A binder to this YgiT family zinc finger protein faces a chemically mixed site, where helices, strands and loops place nonpolar side chains beside acidic and basic ones. Covering the nonpolar groups releases ordered water, but covering a charge is costly unless it finds a partner. All structures and binding effects described here are computed predictions, with no measurements behind them.

Target sequence: MKEQQIHWCDKCNKEVQFEEDKHFIERDETLTFKGETVTVIGAKIPVCHVCNNEITDEKLDTKIMQSAIKLWEEKTGKRFK

Starting nanobody (VHH): QVQLQESGGGLVQPGGSLRLSCAASGRISSSAVVSWFRQAPGKEREFVAVAIFRLGLTFYADSVQGRFTVSRDDAKNTVYLQMNSLKPEDTAVYYCAIEDPLGRGGSEEYWGQGTQVTVSS

Numbering runs sequentially along each chain and follows no antibody scheme. Target residues are labelled as such, and all others belong to the binder. Each mutant is built on the template, the best design so far, and its changes are discarded unless it becomes the new template.

## R54L and P101W

In the starting design, R54 in CDR2 grazes target E58 and T62, while P101 in CDR3 rests on target M65. Together the changes raise predicted affinity greatly, and this mutant becomes the template. L54 lies against target D61 and T62, and W101 spans target L31, F33 and M65. The broad indole plausibly buries more nonpolar surface, although neither change is tested alone.

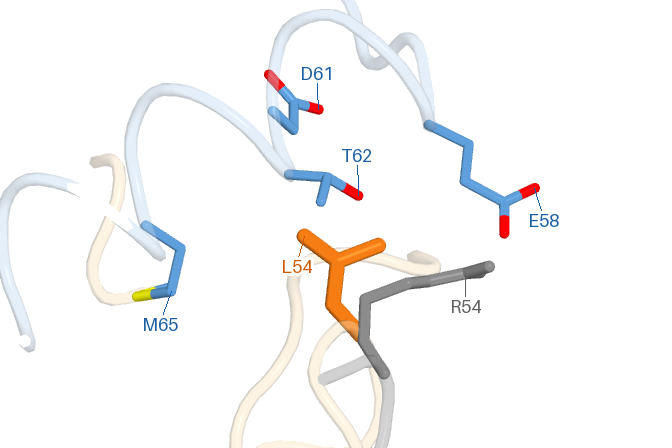
R54L beside target E58, D61, T62 and M65, with the old side chain gray, the new one orange and target residues blue. The close-ups each come from a single predicted structure, whose polar contacts are dashed; the description keeps to bonds found in a majority of the models.

## L57M and F59I

In CDR2, L57 touches target F80, and F59 meets target F33, K34, W72, K78, R79 and F80. With both replaced, modelled binding weakens sharply. No reliable pose emerges, so loss of the widely engaged aromatic ring is only a possible cause.

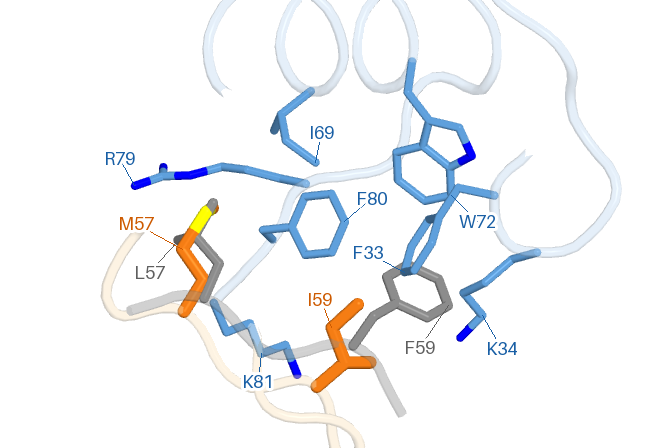
F59I and L57M near target F33, K34, W72 and F80.

## V50T and W101Y

V50 in CDR2 contacts target F33, as does W101, which also reaches target L31 and M65. Relative to the template, the predicted association is far weaker. T50 hydrogen-bonds to target K34, but Y101 retains only target F33, from which F59 and framework F47 withdraw. The new bond apparently cannot repay the lost nonpolar contact.

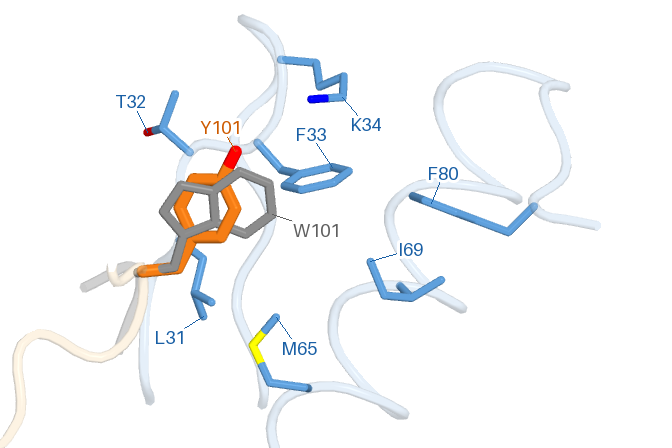
W101Y with target L31, F33, M65 and F80.

## S29R and I52T

S29 in CDR1 brushes target T56, and I52 in CDR2 sits among target M65, I69 and F80. The changes keep predicted affinity near baseline, and the template stands. R29 forms a salt bridge with target D10, while T52 only skims target I69. A gain may offset a loss, or both may matter little.

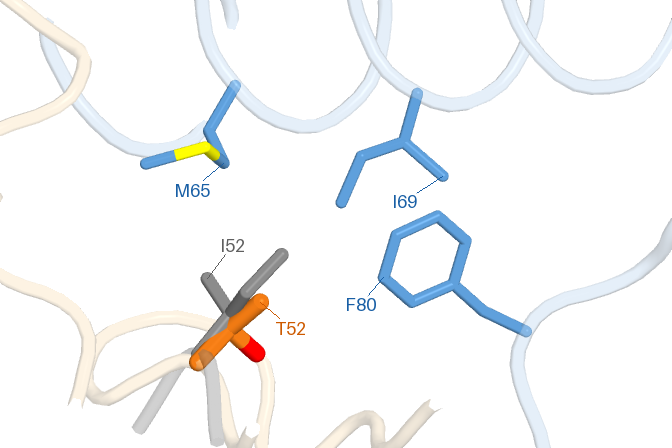
I52T beside target M65, I69 and F80.

## T58L and L102N

T58 in CDR2 shares a backbone hydrogen bond with target K81, and L102 in CDR3 leans on target D61 and M65. With these changes, computed binding weakens greatly, and the binder cannot be placed with confidence. A polar amide may suit the methionine surface poorly, but T58L could also contribute.

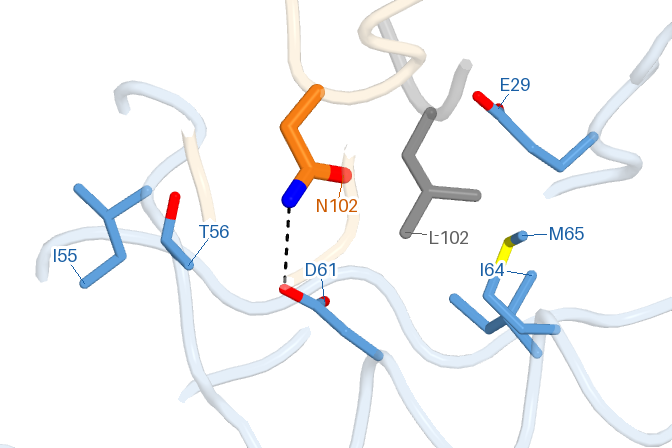
L102N near target D61, I64 and M65.

## L54R and T58D

L54 contacts target D61 and T62, while T58 pairs with the backbone of target K81. The mutant is predicted to associate more weakly than the template. R54 makes a salt bridge with target E58 but leaves target D61, and R104 in CDR3 loses its bridge to target E29. D58 keeps the backbone bond, so the cost may lie in desolvating the new charges or giving up leucine's fit.

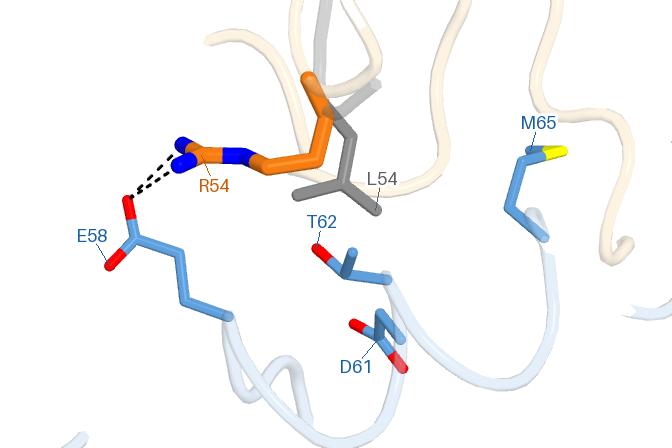
L54R with target E58, D61, T62 and M65.

## L54A and L55F

These CDR2 neighbours follow a helix, L54 on target D61 and T62, and L55 on target T62, M65 and Q66. Replacing them lowers predicted affinity substantially. A54 makes no lasting contact, and although F55 adds target I69, I52 loses target F80. Alanine is probably too short, and the ring may disturb nearby packing.

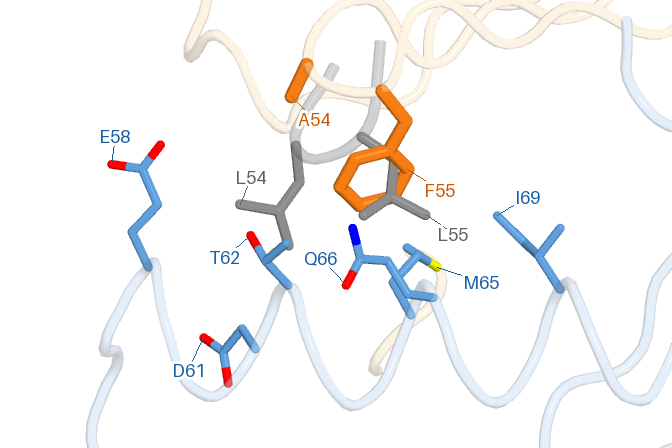
L55F and L54A along target D61, T62, M65, Q66 and I69.

## L57I and W101F

L57 meets target F80, and W101 covers target L31, F33 and M65. With these conservative changes, modelled binding weakens greatly. I57 adds target I69 and F101 adds target A68 and I69, while F47 and V50 lose target F33, and I52 trades target I69 for target F33. This rearrangement does not clearly explain so large a loss.

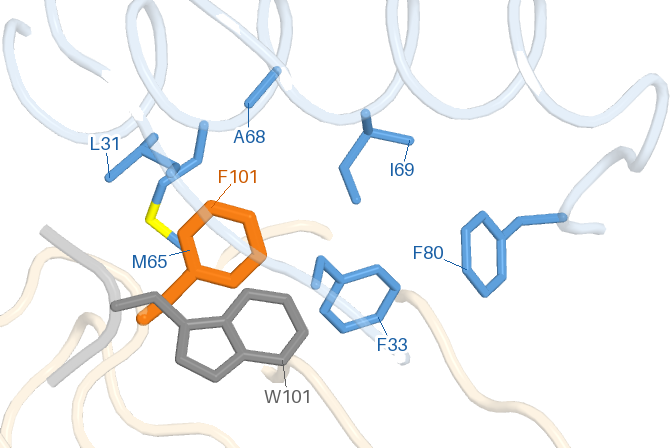
W101F among target L31, F33, M65, A68 and I69.

## L55R and L102V

L55 lies along target T62, M65 and Q66, and L102 against target D61 and M65. The predicted association falls far below the template's, with no dependable pose. Placing a charge near target M65 and shortening a leucine that covers it could each be costly.

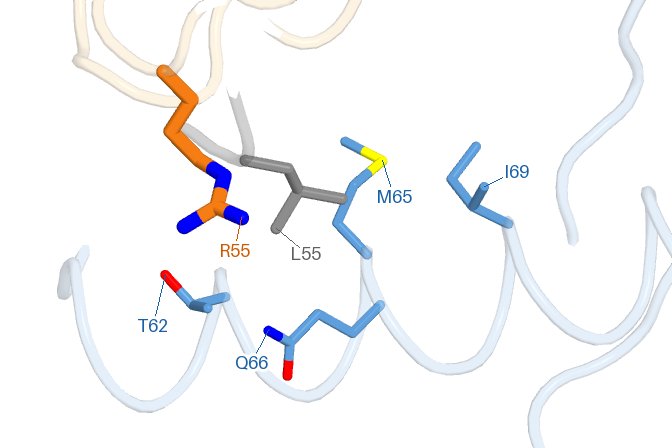
L55R, laid onto the earlier design's pose, with target T62, M65, Q66 and I69.

## L54M and T58Q

L54 rests on target D61 and T62, and T58 bonds to target K81 through the main chain. The changes leave expected affinity about level, so the template is retained. M54 keeps leucine's contacts and adds target M65, and Q58 preserves the backbone bond. Another long nonpolar side chain thus seems acceptable at 54.

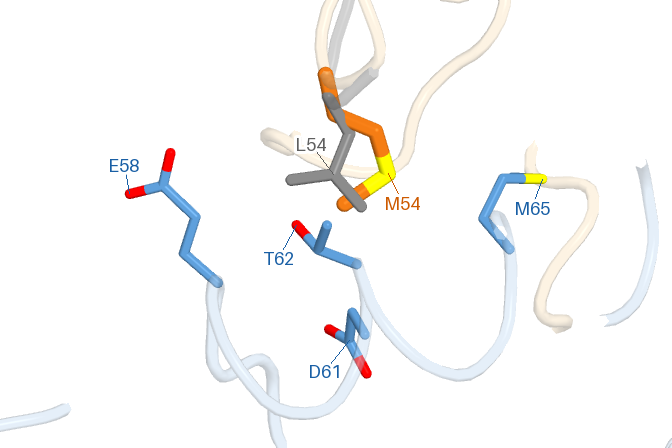
L54M beside target E58, D61, T62 and M65.

## L55V and R104K

L55 touches target T62, M65 and Q66, while R104 forms salt bridges with target E29 and D61 but lies near the like charge of target R27. With both changes, predicted binding improves, and this mutant becomes the template. V55 keeps only target M65, and L57 gains target I69. K104 retains the bridge to target D61 and hydrogen-bonds to the backbone of target I55. Relief of charge repulsion may help, though the two changes cannot be separated.

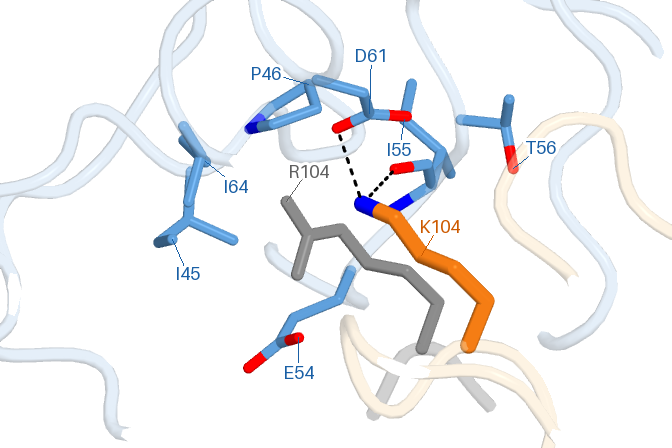
R104K near target I55, T56, D61 and I64.

## S30E and L102P

S30 in CDR1 scarcely reaches target T56, whereas L102 now contacts target D61, I64 and M65. Relative to the new template, the modelled association weakens sharply. E30 finds no stable partner, P102 loses target D61, and W101 loses a contact it had acquired with target F80. Proline may distort CDR3 by restricting its backbone.

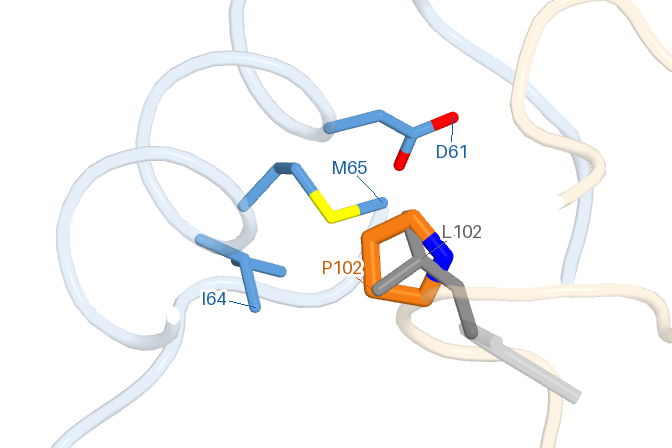
L102P with target D61, I64 and M65.

## L102P and K104R

L102 covers target D61, I64 and M65, and K104 engages target D61 and the backbone of target I55. The changes lower predicted affinity greatly. P102 again loses target D61, and R104 exchanges both of lysine's interactions for a hydrogen bond to target T56. A second large loss with proline casts suspicion on it without isolating it.

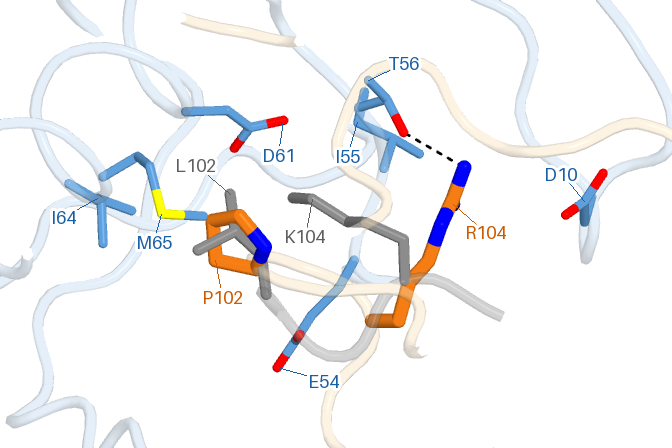
K104R and L102P near target I55, T56, D61, I64 and M65.

## G56R and L57Y

G56 in CDR2 lies at the edge of target K81, and L57 contacts target I69 and F80. With both enlarged, computed binding is much weaker. The pose is too uncertain to show why, though crowding or the loss of glycine's flexibility is plausible.

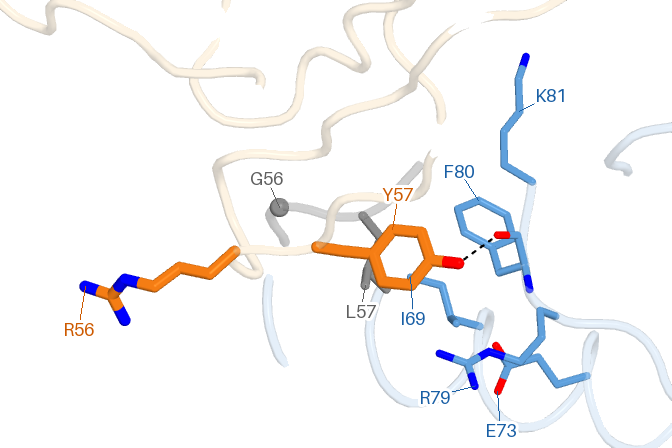
L57Y and G56R beside target I69, F80 and K81.

## W101P and K104R

W101 spans target L31, F33, M65 and F80, while K104 holds target I55 and D61. Restoring the starting residues weakens the predicted association greatly. Here R104 keeps lysine's interactions, but P101 reaches only target F33 and M65, and F47, V50 and F59 all lose target F33. The missing indole is therefore the likelier cause.

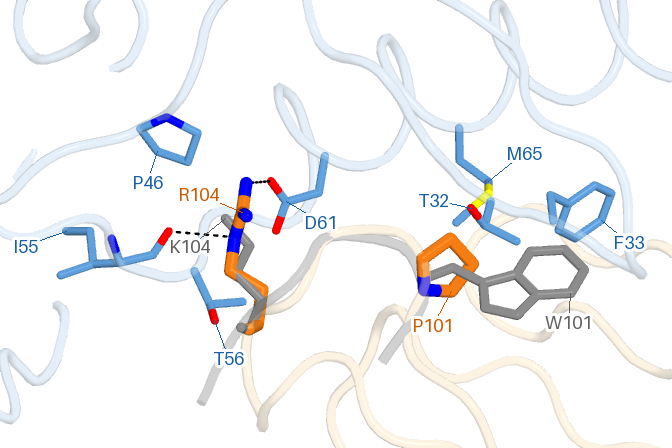
K104R and W101P with target F33, I55, D61 and M65.

## V55L and W101P

V55 touches target M65 alone, and W101 touches target L31, F33, M65 and F80. These reversions lower predicted affinity, though less severely than the previous pair. L55 adds target T62, Q66 and I69, and S35 hydrogen-bonds to target K34, but P101 again gives up target L31 and F80. The added contacts may partly cushion the loss of tryptophan.

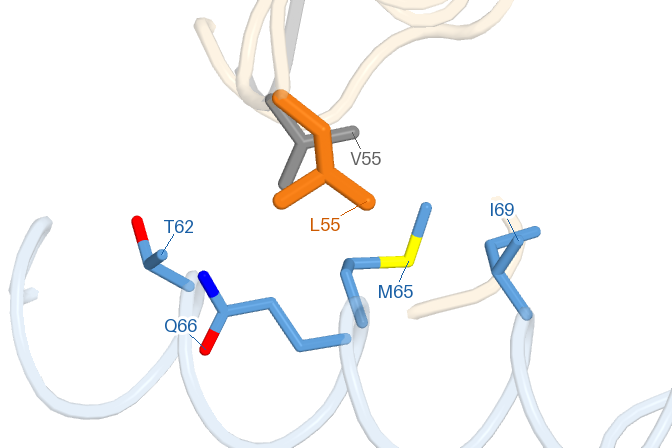
V55L along target T62, M65, Q66 and I69.

## L57I and L102Y

L57 sits against target I69 and F80, and L102 against target D61, I64 and M65. With these changes, modelled binding weakens greatly, and no trustworthy pose is found. Tyrosine may be too bulky here, but L57I also appeared in an earlier large loss and may share responsibility.

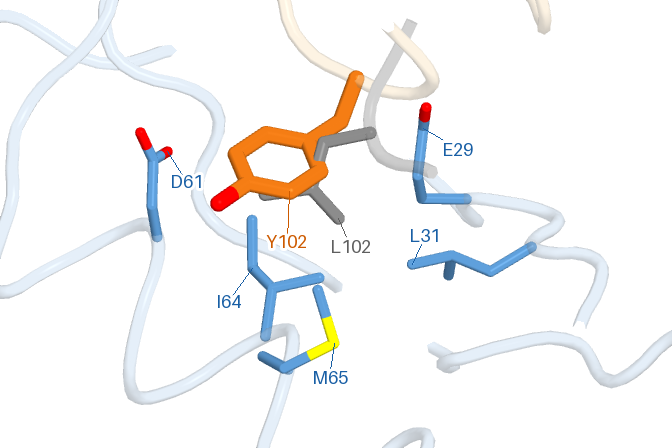
L102Y near target L31, D61, I64 and M65.

## What the predictions favor

The best design carries R54L, L55V, P101W and R104K, and is predicted to bind far better than the start, through a confidently modelled interface.

Final sequence: QVQLQESGGGLVQPGGSLRLSCAASGRISSSAVVSWFRQAPGKEREFVAVAIFLVGLTFYADSVQGRFTVSRDDAKNTVYLQMNSLKPEDTAVYYCAIEDWLGKGGSEEYWGQGTQVTVSS

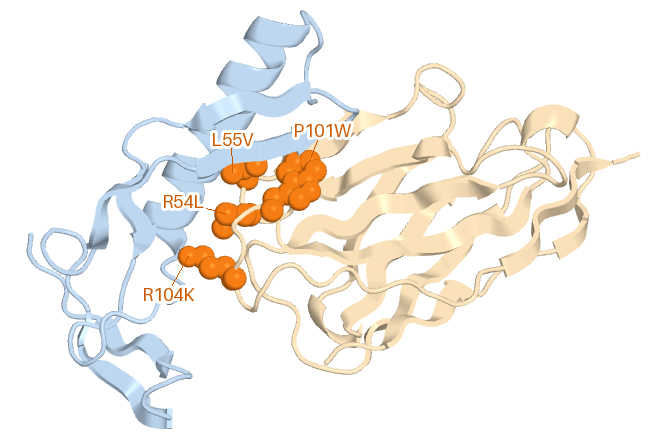
The final complex, with the target pale blue, the binder pale orange and side chains that differ from the start as orange spheres.

Because the changes come in pairs, preferences at single positions remain inferences. The predictions favor a nonpolar surface, built mainly from CDR2 and CDR3, over target L31, F33, M65, I69 and F80. It centres on tryptophan at 101, phenylalanine at 59 and leucines at 57 and 102, supported by F47, V50 and I52. Position 54 suits leucine or methionine, and valine at 55 does well alongside lysine at 104, which pairs with target D61. Position 58 bonds through its backbone and appears to accept threonine or glutamine.

The predictions disfavor smaller rings at 101, alanine or arginine at 54, bulkier aromatic or charged residues at 55 to 57, and every replacement tried at 102. Overall, they favor preserving the close fit around target F33 and M65 over adding polar bonds at its expense.